Substitutions in an antibody Fv directed at a bacterial SnoaL-like domain-containing protein

The target was a bacterial SnoaL-like domain-containing protein: MSVTELPQSPTAGLYQEIQQFYAQQMHLLDDGRVGEWADTFTEDGVFAANAQPVPAVGRAAITEAAAKATEAYAAAGVQRRHWLGMVSVESATPEAVTARCYALVIETPRGGRPEIKASTLCEDRIVRSGGTWRIQDRQITRDDLI

The starting Fv, numbered sequentially along each chain, was: VH: DVQLQESGPSLVKPSQTLSLTCSVTGDSIRFMWWSWIRKFPGNRLEYMGYVRSRGRIYYNPSLKSRISITRDTSKNQYYLDLNSVTTEDTATYYCANLVYGYWGQGTLVTVSA VL: DIVLTQSPATLSVTPGNSVSLSCRASQSISSSLHWYQQKSHESPRLLIKAVKIRASGIPSRFSGSGSGTDFTLSINSVETEDFGMYFCQQLYTPPFTFGGGTKLEIK

A model of the two together, with the target as the first chain:
């Protein structure tokens, strides 16, 4: 193979499905609905971020980490919103999608000014599981920690 | 199916550098943690280090002055260099992704004069 | 470093009987404990991830339990292909250490 092949564009329907999935997933997290958010990962799902020294392996570990963080933000009176954009479907089969997007995390203390807390790259492997899309692998790269 | 394959010399002289290549097919090394592990005679497994997304590195402190792990994403390969080897570095070396449980077949490296 | 202590070192069993293998961590590792099987001349094979999640293709006679510092791999009705070495491995903090192993052998 002497020529690098470029990724094929996704179907319009698939792209819309992935956008809807991301929107709903982030709404769950930002609303503090941690259990439902964690259900958007496979049971053996992986969440890894360069802000953390190790990956979270399995939905149970993902739920635990998110619950602790959500409790801390609630106690501090801070609203977080995850804004995902520049979504690109990098590869797709009927059962699996690789996607790449940017995420901005906006934090707003009660009564205060919104502040961009993080600018990140998100790289996801998304699979069909139980009749819906679920994250099998999420890799987060915070730009300030490269 | 994801496959990992170690390659490199099976015999290295003391004080030289042990250099191994892991070739990965079926998945991209751009994502996740890609590790080197070795198994000594007597079945003791030692975690050596990883390379991960964006080329970030971890080295086991017990090896950090002697170990180097690098990668080439265009070839989908990552590499181990272990400097100043002694006979105590004789082991079977594995490349692996511990998150998903992908392992190479292992390559025995003997350090001997 | 997190030390994983496996016991017993050797476990002799007649096929058809059930066994339990122990792994104890020197500090809490929450649910970040994995189990591997390694037969002679083979690479390690992931059996159980995150304490209790069977890896793809692993028979249901393998199960895992525990949390924190004490973990157990159970094999219900051992089969002849199950003999070999078993290692626990933590993925909680690097270096990602392994236990010393339990050899499962025919009685």
């Amino acid at each position: 193979m002497s020529v690098t092949e470029l990724p094929q564009s996704p179907t319009a329907g698939l792209y819309q499905e992935i956008q809807q999935f991301y929107a709903q997933q982030m709404h769950l997290l930002d609303d503090g609905r941690v259990g439902e958010w964690a259900d958007t990962f496979t049971e053996d799902g992986v969440f890894a971020a360069n802000a953390q020294p190790v990956p979270a392996v399995g939905r149970a570990a993902i739920t635990e980490a998110a619950a602790k963080a959500t409790e801390a933000y609630a106690a501090a009176g801070v609203q977080r919103r995850h804004w995902l954009g520049m979504v690109s479907v990098e590869s797709a089969t009927p059962e699996a999608v690789t996607a790449r997007c940017y995420a901005l995390v906006i934090e707003t203390p009660r009564g205060g000014r919104p502040e961009i807390k993080a600018s990140t790259l998100c790289e996801d492997r998304i699979v069909r599981s139980g009749g819906t899309w679920r994250i099998q692998d999420r890799q987060i790269t915070r730009d300030d920690l490269i | 199916d994801v496959q990992l394959q170690e390659s490199g010399p099976s015999l290295v002289k003391p004080s030289q550098t042990l250099s191994l290549t892991c070739s990965v097919t079926g998945d991209s090394i751009r994502f996740m943690w890609w590790s080197w592990i070795r198994k000594f005679p007597g079945n003791r497994l030692e975690y050596m280090g990883y390379v991960r997304s964006r080329g970030r590195i971890y080295y086991n402190p017990s090896l950090k002055s002697r170990i180097s792990i690098t990668r080439d994403t265009s070839k989908n390969q990552y590499y181990l260099d272990l400097n100043s080897v002694t006979t105590e570095d004789t082991a079977t070396y594995y490349c692996a992704n511990l998150v998903y449980g992908y392992w190479g077949q292992g390559t025995l490296v003997t350090v001997s004069a | 470093d997190i030390v994983l202590t496996q016991s017993p070192a050797t476990l002799s069993v007649t096929p058809g009987n059930s066994v339990s293998l122990s792994c104890r961590a020197s500090q809490s590792i929450s649910s970040s404990l994995h189990w591997y099987q390694q037969k002679s001349h083979e690479s390690p094979r992931l059996l159980i991830k995150a304490v209790k999640i069977r890896a793809s293709g692993i028979p249901s006679r393998f199960s895992g339990s525990g949390s924190g510092t004490d973990f157990t791999l159970s094999i219900n009705s051992v089969e002849t292909e199950d003999f070999g070495m078993y290692f626990c491995q933590q993925l909680y903090t690097p270096p990602f250490t392994f236990g010393g192993g339990t050899k499962l052998e025919i009685k």

All structures and outcomes described here were computed predictions, and none was tested experimentally.

1. The first variant combined heavy S53→L in CDR-H2 with light P94→L in CDR-L3. The serine had only grazed target Q139, and the proline target P53 and V54. Predicted recognition of the target was better, and the variant replaced the starting design as the parent. Heavy L53 lay against target T141, and light L94 against target P53 and V54. The larger nonpolar side chains probably filled loose parts of the interface, although this comparison did not separate their contributions.

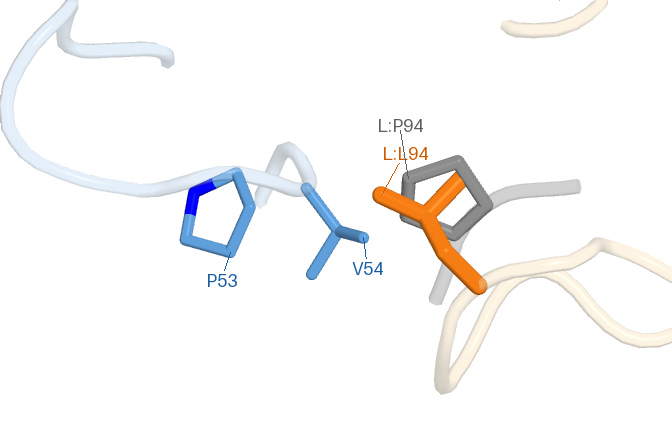
Light P94→L beside target P53 and V54, with the old side chain in gray, the new one in orange and target residues in blue. The close-ups each come from a single predicted structure, whose polar contacts are dashed; some don't hold up in repeat predictions, and the text doesn't count them.

2. Light K49→Y replaced a framework lysine that rested against target D44 and formed a salt bridge with it. The substitution appeared to hurt modelled binding, and the parent was retained. The tyrosine still met D44 but could not pair with its charge, and light I53 lost its contact with the same aspartate. These losses seem to have outweighed a hydrogen bond gained between heavy R56 and the backbone of target L145.

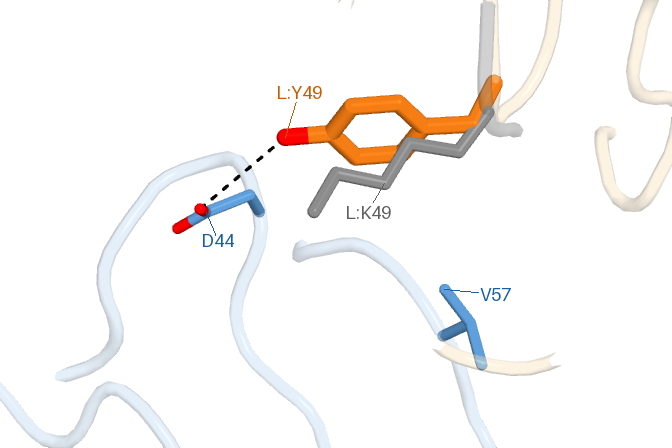
Light K49→Y beside target D44 and V57.

3. Heavy R54→G removed a CDR-H2 side chain lying against target T141 and I146, while light L91→W enlarged a CDR-L3 residue that skimmed target V54, P55 and V57. The predicted consequence was weakened binding, and neither was kept. The glycine made no stable contact, whereas the tryptophan pressed against P55 and V57. Either added loop flexibility from the glycine or an awkward fit of the indole could have been responsible.

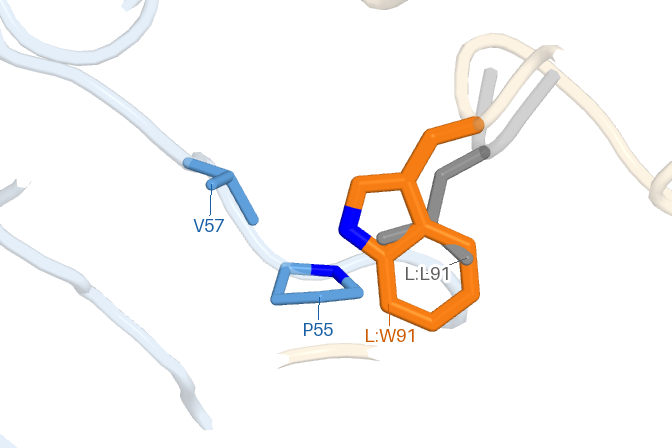
Light L91→W beside target P55 and V57.

4. Heavy R56→K in CDR-H2 was paired with light S31→R in CDR-L1. The original arginine had marginal contact with target N50 and L145, as did the serine with target A60 and A61. Computed binding to the target was preserved, and the parent stood. Heavy K56 had no steady partner and light R31 only brushed A60, so both presumably remained peripheral.

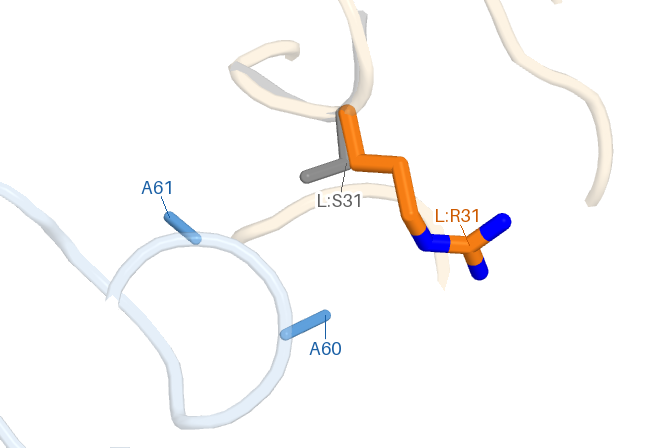
Light S31→R beside target A60 and A61.

5. Light Y92→K altered a CDR-L3 tyrosine that scarcely reached target V54. In this variant, predicted recognition was intact, and the parent was unchanged. The lysine made the same faint contact, suggesting that the ring had contributed little and that the new charge found no partner.

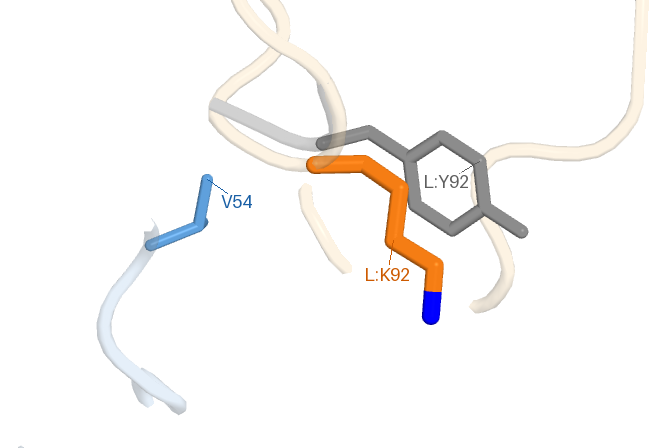
Light Y92→K beside target V54.

6. Heavy L53→G removed the leucine introduced in variant 1, which lay against target T141. The change seemed neutral for modelled binding, and the leucine stayed. Glycine held no lasting contact, so the packing against T141 was apparently dispensable. By inference, light L94 was the likelier source of the earlier gain.

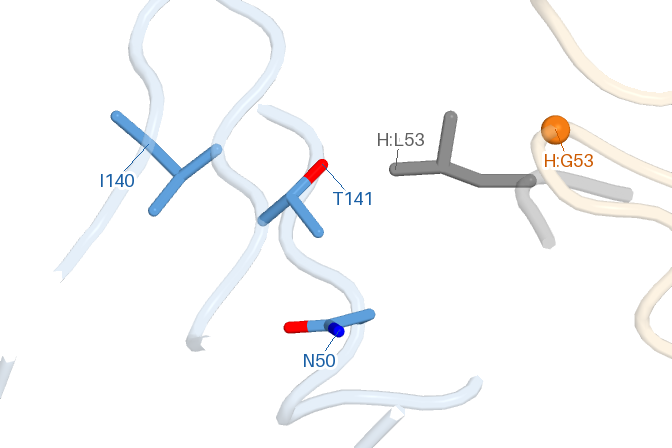
Heavy L53→G beside target N50, I140 and T141.

7. Heavy W33→Y in CDR-H1 accompanied light Y92→R. The tryptophan had covered target A48, V54 and P55 and hydrogen-bonded to the backbone of target P53, while light Y92 grazed V54. The predicted consequence was strengthened binding, and this variant became the parent. Heavy Y33 settled against P53 and P55, light R92 formed a salt bridge with target E64, and heavy R56 gained a hydrogen bond to the backbone of target L145. Arginine's longer reach may have allowed an ion pair that lysine had missed, but neither substitution could be credited alone.

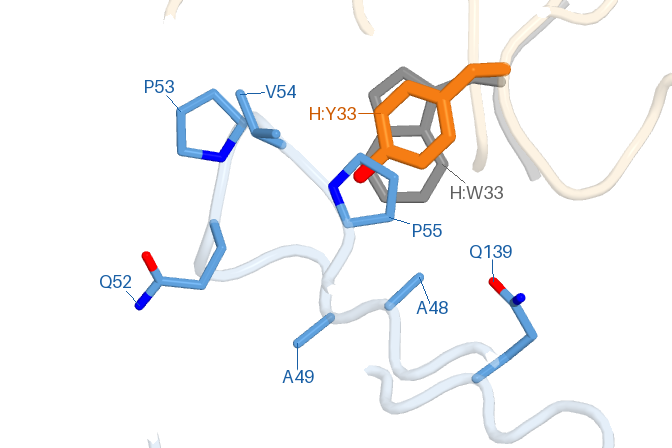
Heavy W33→Y among target A48, P53, V54, P55 and their neighbours.

8. Heavy Y50→R in CDR-H2 was combined with light F96→N in CDR-L3. The tyrosine had hydrogen-bonded to the backbone of target P53, and the phenylalanine rested on target V54. Predicted binding was impaired, and the pair was discarded. Heavy R50 kept the backbone bond, but light N96 left V54 and heavy Y33 lost its packing with P53, although heavy D27 gained a salt bridge with target R125. Exchanging aromatic rings for strongly polar groups probably suited this nonpolar patch poorly.

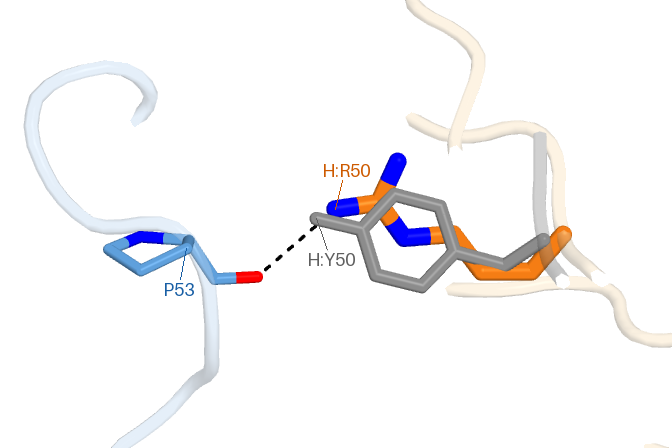
Heavy Y50→R beside target P53.

9. Heavy V99→F enlarged a CDR-H3 residue nestled among target V46, P55 and V57, and light R92→H replaced the partner of target E64. In this variant, predicted recognition was far poorer, so the parent was retained. The phenylalanine met P55 and V57 but no longer V46, and the histidine merely brushed target V54. The salt bridge disappeared, as did the bond from heavy R56 to target L145. The ring may have been too large for the valine's niche, with the lost ion pair possibly adding to the cost.

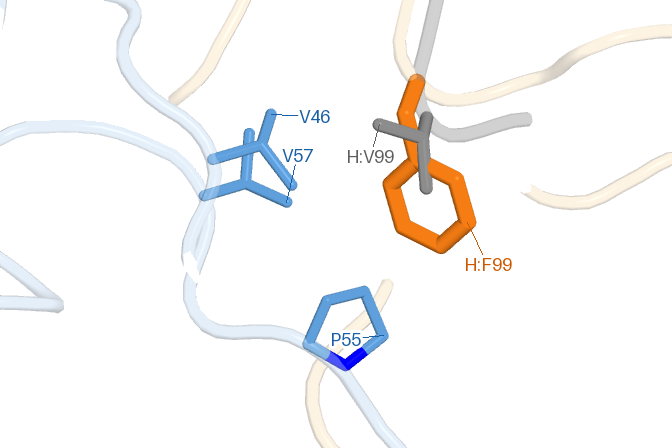
Heavy V99→F beside target V46, P55 and V57.

10. Heavy I57→T changed a CDR-H2 residue that had no stable contact with the target. It appeared neutral for computed binding and was not adopted. The threonine was equally unengaged, as would be expected of a position outside the interface.

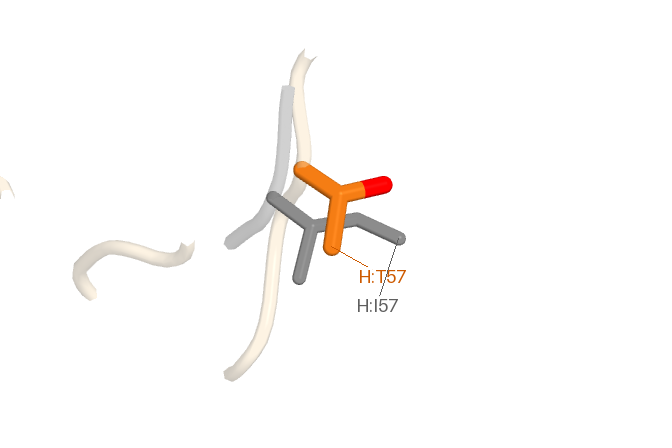
Heavy I57→T, with no target residue near enough to be drawn.

11. Heavy R56→K was tried with heavy V99→D. In this parent the arginine bonded to the backbone of target L145, and the valine lay among target V46, P55 and V57. The predicted consequence was greatly weakened binding, and both were rejected. The Fv could not be placed reliably on the target, so no new contacts could be assigned. Because the lysine had been tolerated in an earlier parent, the likelier cause was a carboxylate introduced into a hydrophobic site.

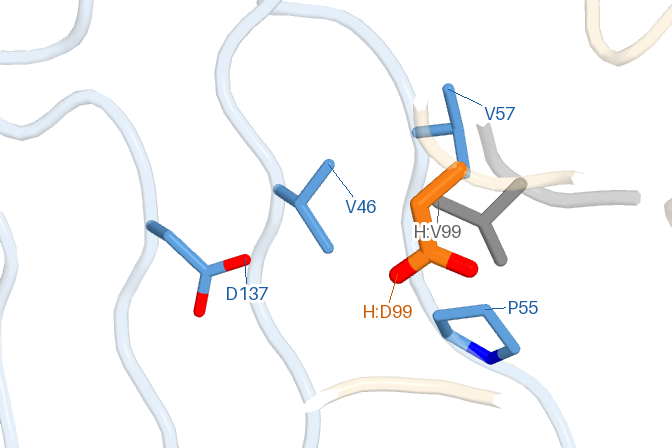
Heavy V99→D with target V46, P55, V57 and D137.

12. Light K52→H replaced a CDR-L2 lysine in glancing contact with target E43. Modelled binding to the target was preserved, and the parent stood. The histidine had no steady partner, while heavy Y100 gained packing against target V46. Unlike light K49, this lysine had formed no salt bridge, which may explain why it was expendable.

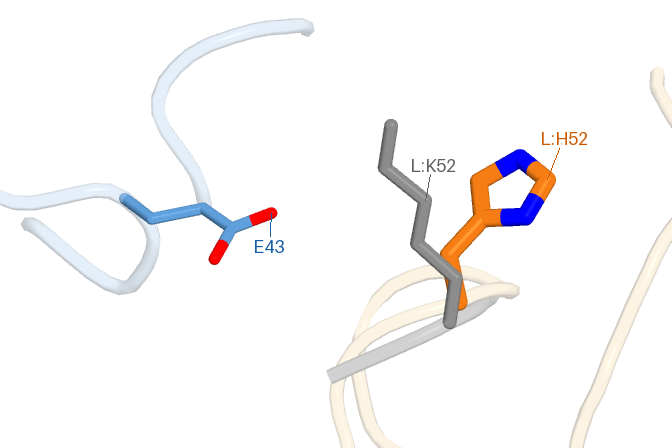
Light K52→H beside target E43.

13. Heavy R52→N in CDR-H2 was combined with light S30→G in CDR-L1, light R92→Y and light F96→L. Heavy R52 had bonded to the backbone of target A49 and Q52, light S30 and R92 had engaged target E64, and light F96 had rested on target V54. Predicted recognition was nevertheless intact, though the parent was kept. All these interactions faded, as did those of heavy R56 with target L145 and heavy V99 with target V57, and heavy N52 only grazed target N50. Possibly in compensation, heavy Y33 bonded to the A49 backbone, heavy M32 met target V46, and heavy R54 met target T141.

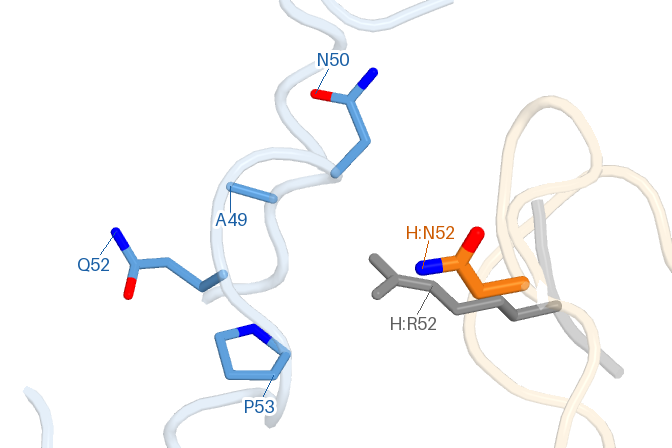
Heavy R52→N beside target A49, N50, Q52 and P53.

14. Heavy M32→T in CDR-H1 was paired with light H34→Y in CDR-L1. The methionine had lightly touched target V46, D137 and Q139, and the histidine target V57. The pair seemed neutral for predicted binding and was not carried forward. The threonine only skimmed Q139, and the tyrosine V57. New packing of heavy R54 with target T141 and heavy Y100 with V46 perhaps balanced the separation of heavy V99 from V57.

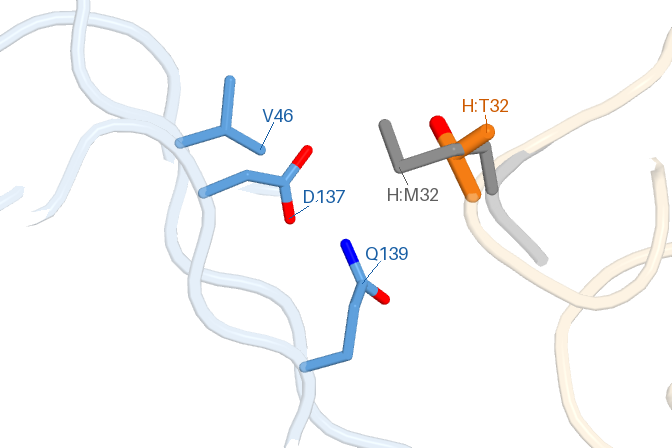
Heavy M32→T beside target V46, D137 and Q139.

15. Heavy Y33→D removed the ring lying against target P53 and P55, and light S30→H replaced a serine hydrogen-bonded to target E64. The computed consequence was preserved binding, with no change of parent. The aspartate scarcely reached P55, but the histidine both bonded to and leaned against E64. Heavy R54 gained packing with target T141 and a salt bridge with target E123, albeit near the like charge of target R100, while heavy R56 lost its backbone bond. The gains and losses may have cancelled.

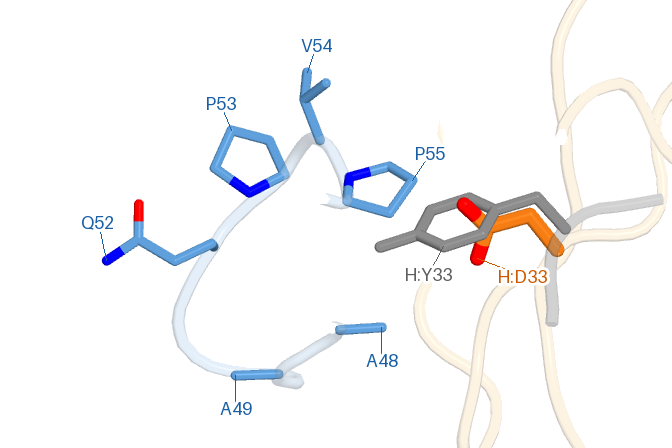
Heavy Y33→D among target A48, A49, Q52, P53, V54 and P55.

16. Heavy F31→K and M32→Q in CDR-H1 were combined with heavy R56→G and light S31→M. Heavy F31 had rested on target E123 and heavy R56 had bonded to the target L145 backbone. Heavy M32 only grazed target V46, D137 and Q139, and light S31 target A60 and A61. Predicted binding was improved, and the variant became the parent. Heavy K31 lay along E123 and Q139 and formed a salt bridge with E123, the backbone of heavy Q32 bonded to Q139, and light M31 covered A60. Heavy G56 made no stable contact, but heavy R54 gained packing and a hydrogen bond with target T141, and heavy Y100 met V46. A better match to the polar surface around E123 plausibly helped, although no substitution was isolated.

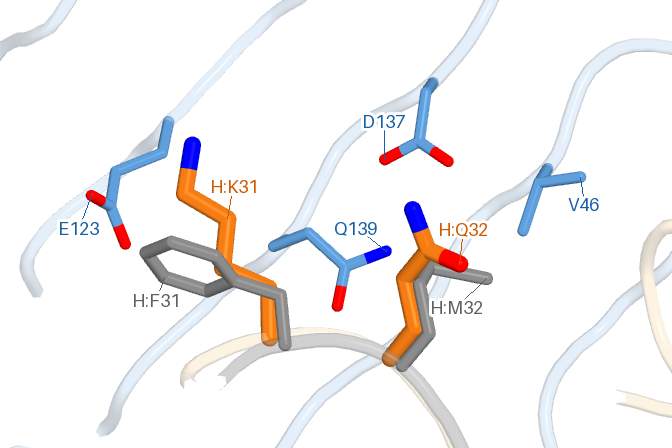
Heavy F31→K and M32→Q beside target V46, E123, D137 and Q139.

17. Heavy R54→A shortened the arginine that lay against and hydrogen-bonded to target T141. In this variant, predicted recognition was better, and the substitution was kept. The alanine sat against target N50, heavy L53 reached target A49, and heavy Y33 bonded to the backbone of target P53, although heavy K31 lost its salt bridge with target E123. A small side chain may have let CDR-H2 settle closer to A49 and N50. Glycine had fared worse here in variant 3, but it lacked the methyl group and came with light L91→W in a different parent.

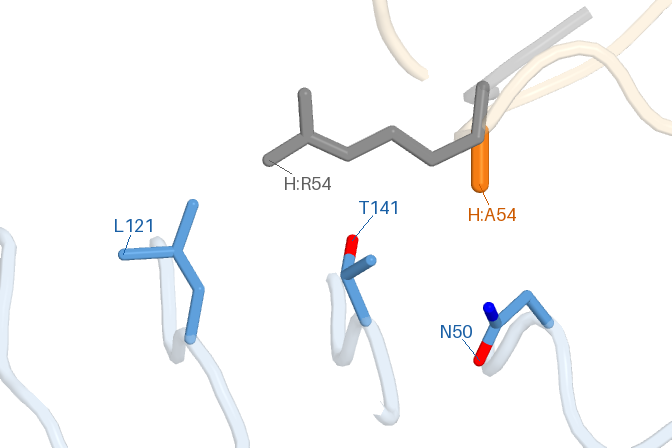
Heavy R54→A beside target N50, L121 and T141.

Variant 17 was the best design overall and was predicted to bind far better than the start. It carried heavy F31→K, M32→Q, W33→Y, S53→L, R54→A and R56→G, together with light S31→M, Y92→R and P94→L.

Its sequence was: VH: DVQLQESGPSLVKPSQTLSLTCSVTGDSIRKQYWSWIRKFPGNRLEYMGYVRLAGGIYYNPSLKSRISITRDTSKNQYYLDLNSVTTEDTATYYCANLVYGYWGQGTLVTVSA VL: DIVLTQSPATLSVTPGNSVSLSCRASQSISMSLHWYQQKSHESPRLLIKAVKIRASGIPSRFSGSGSGTDFTLSINSVETEDFGMYFCQQLRTLPFTFGGGTKLEIK

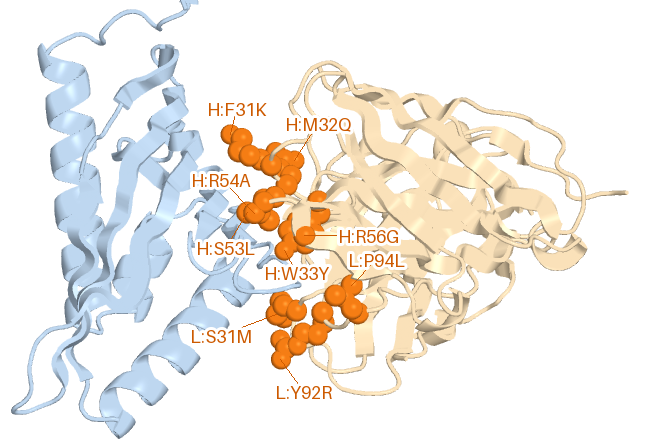
The final complex, with the target in pale blue, the Fv in pale orange and the side chains that differ from the start as orange spheres.

Taken together, the predictions favored nonpolar side chains of suitable size over target V46, P53, V54, P55 and V57: a compact valine at heavy 99, leucines at light 91 and 94, and aromatic rings at heavy 33, 50 and 100 and light 96. Around this patch they favored positive charges facing the target's acids, most clearly light K49 at D44, with light R92 at E64 and heavy R30 and K31 near E123. Heavy Y33, Y50 and R52 supplied hydrogen bonds to the target backbone between A49 and P53, while heavy Q32 and Y100 bonded to target Q139 and D137, respectively. At heavy 54, alanine was preferred to arginine.

The predictions disfavored replacing the lysine at light 49 with tyrosine and, most strongly, variants carrying a bulky or acidic residue at heavy 99. Tryptophan at light 91, arginine at heavy 50 and asparagine at light 96 also warranted caution, although these, like the heavy 99 substitutions, were seen only in combination. Heavy 53 and 57 and light 52 tolerated change, and the contacts of heavy 33 and 52 and light 92 and 96 could be given up in variants that formed others.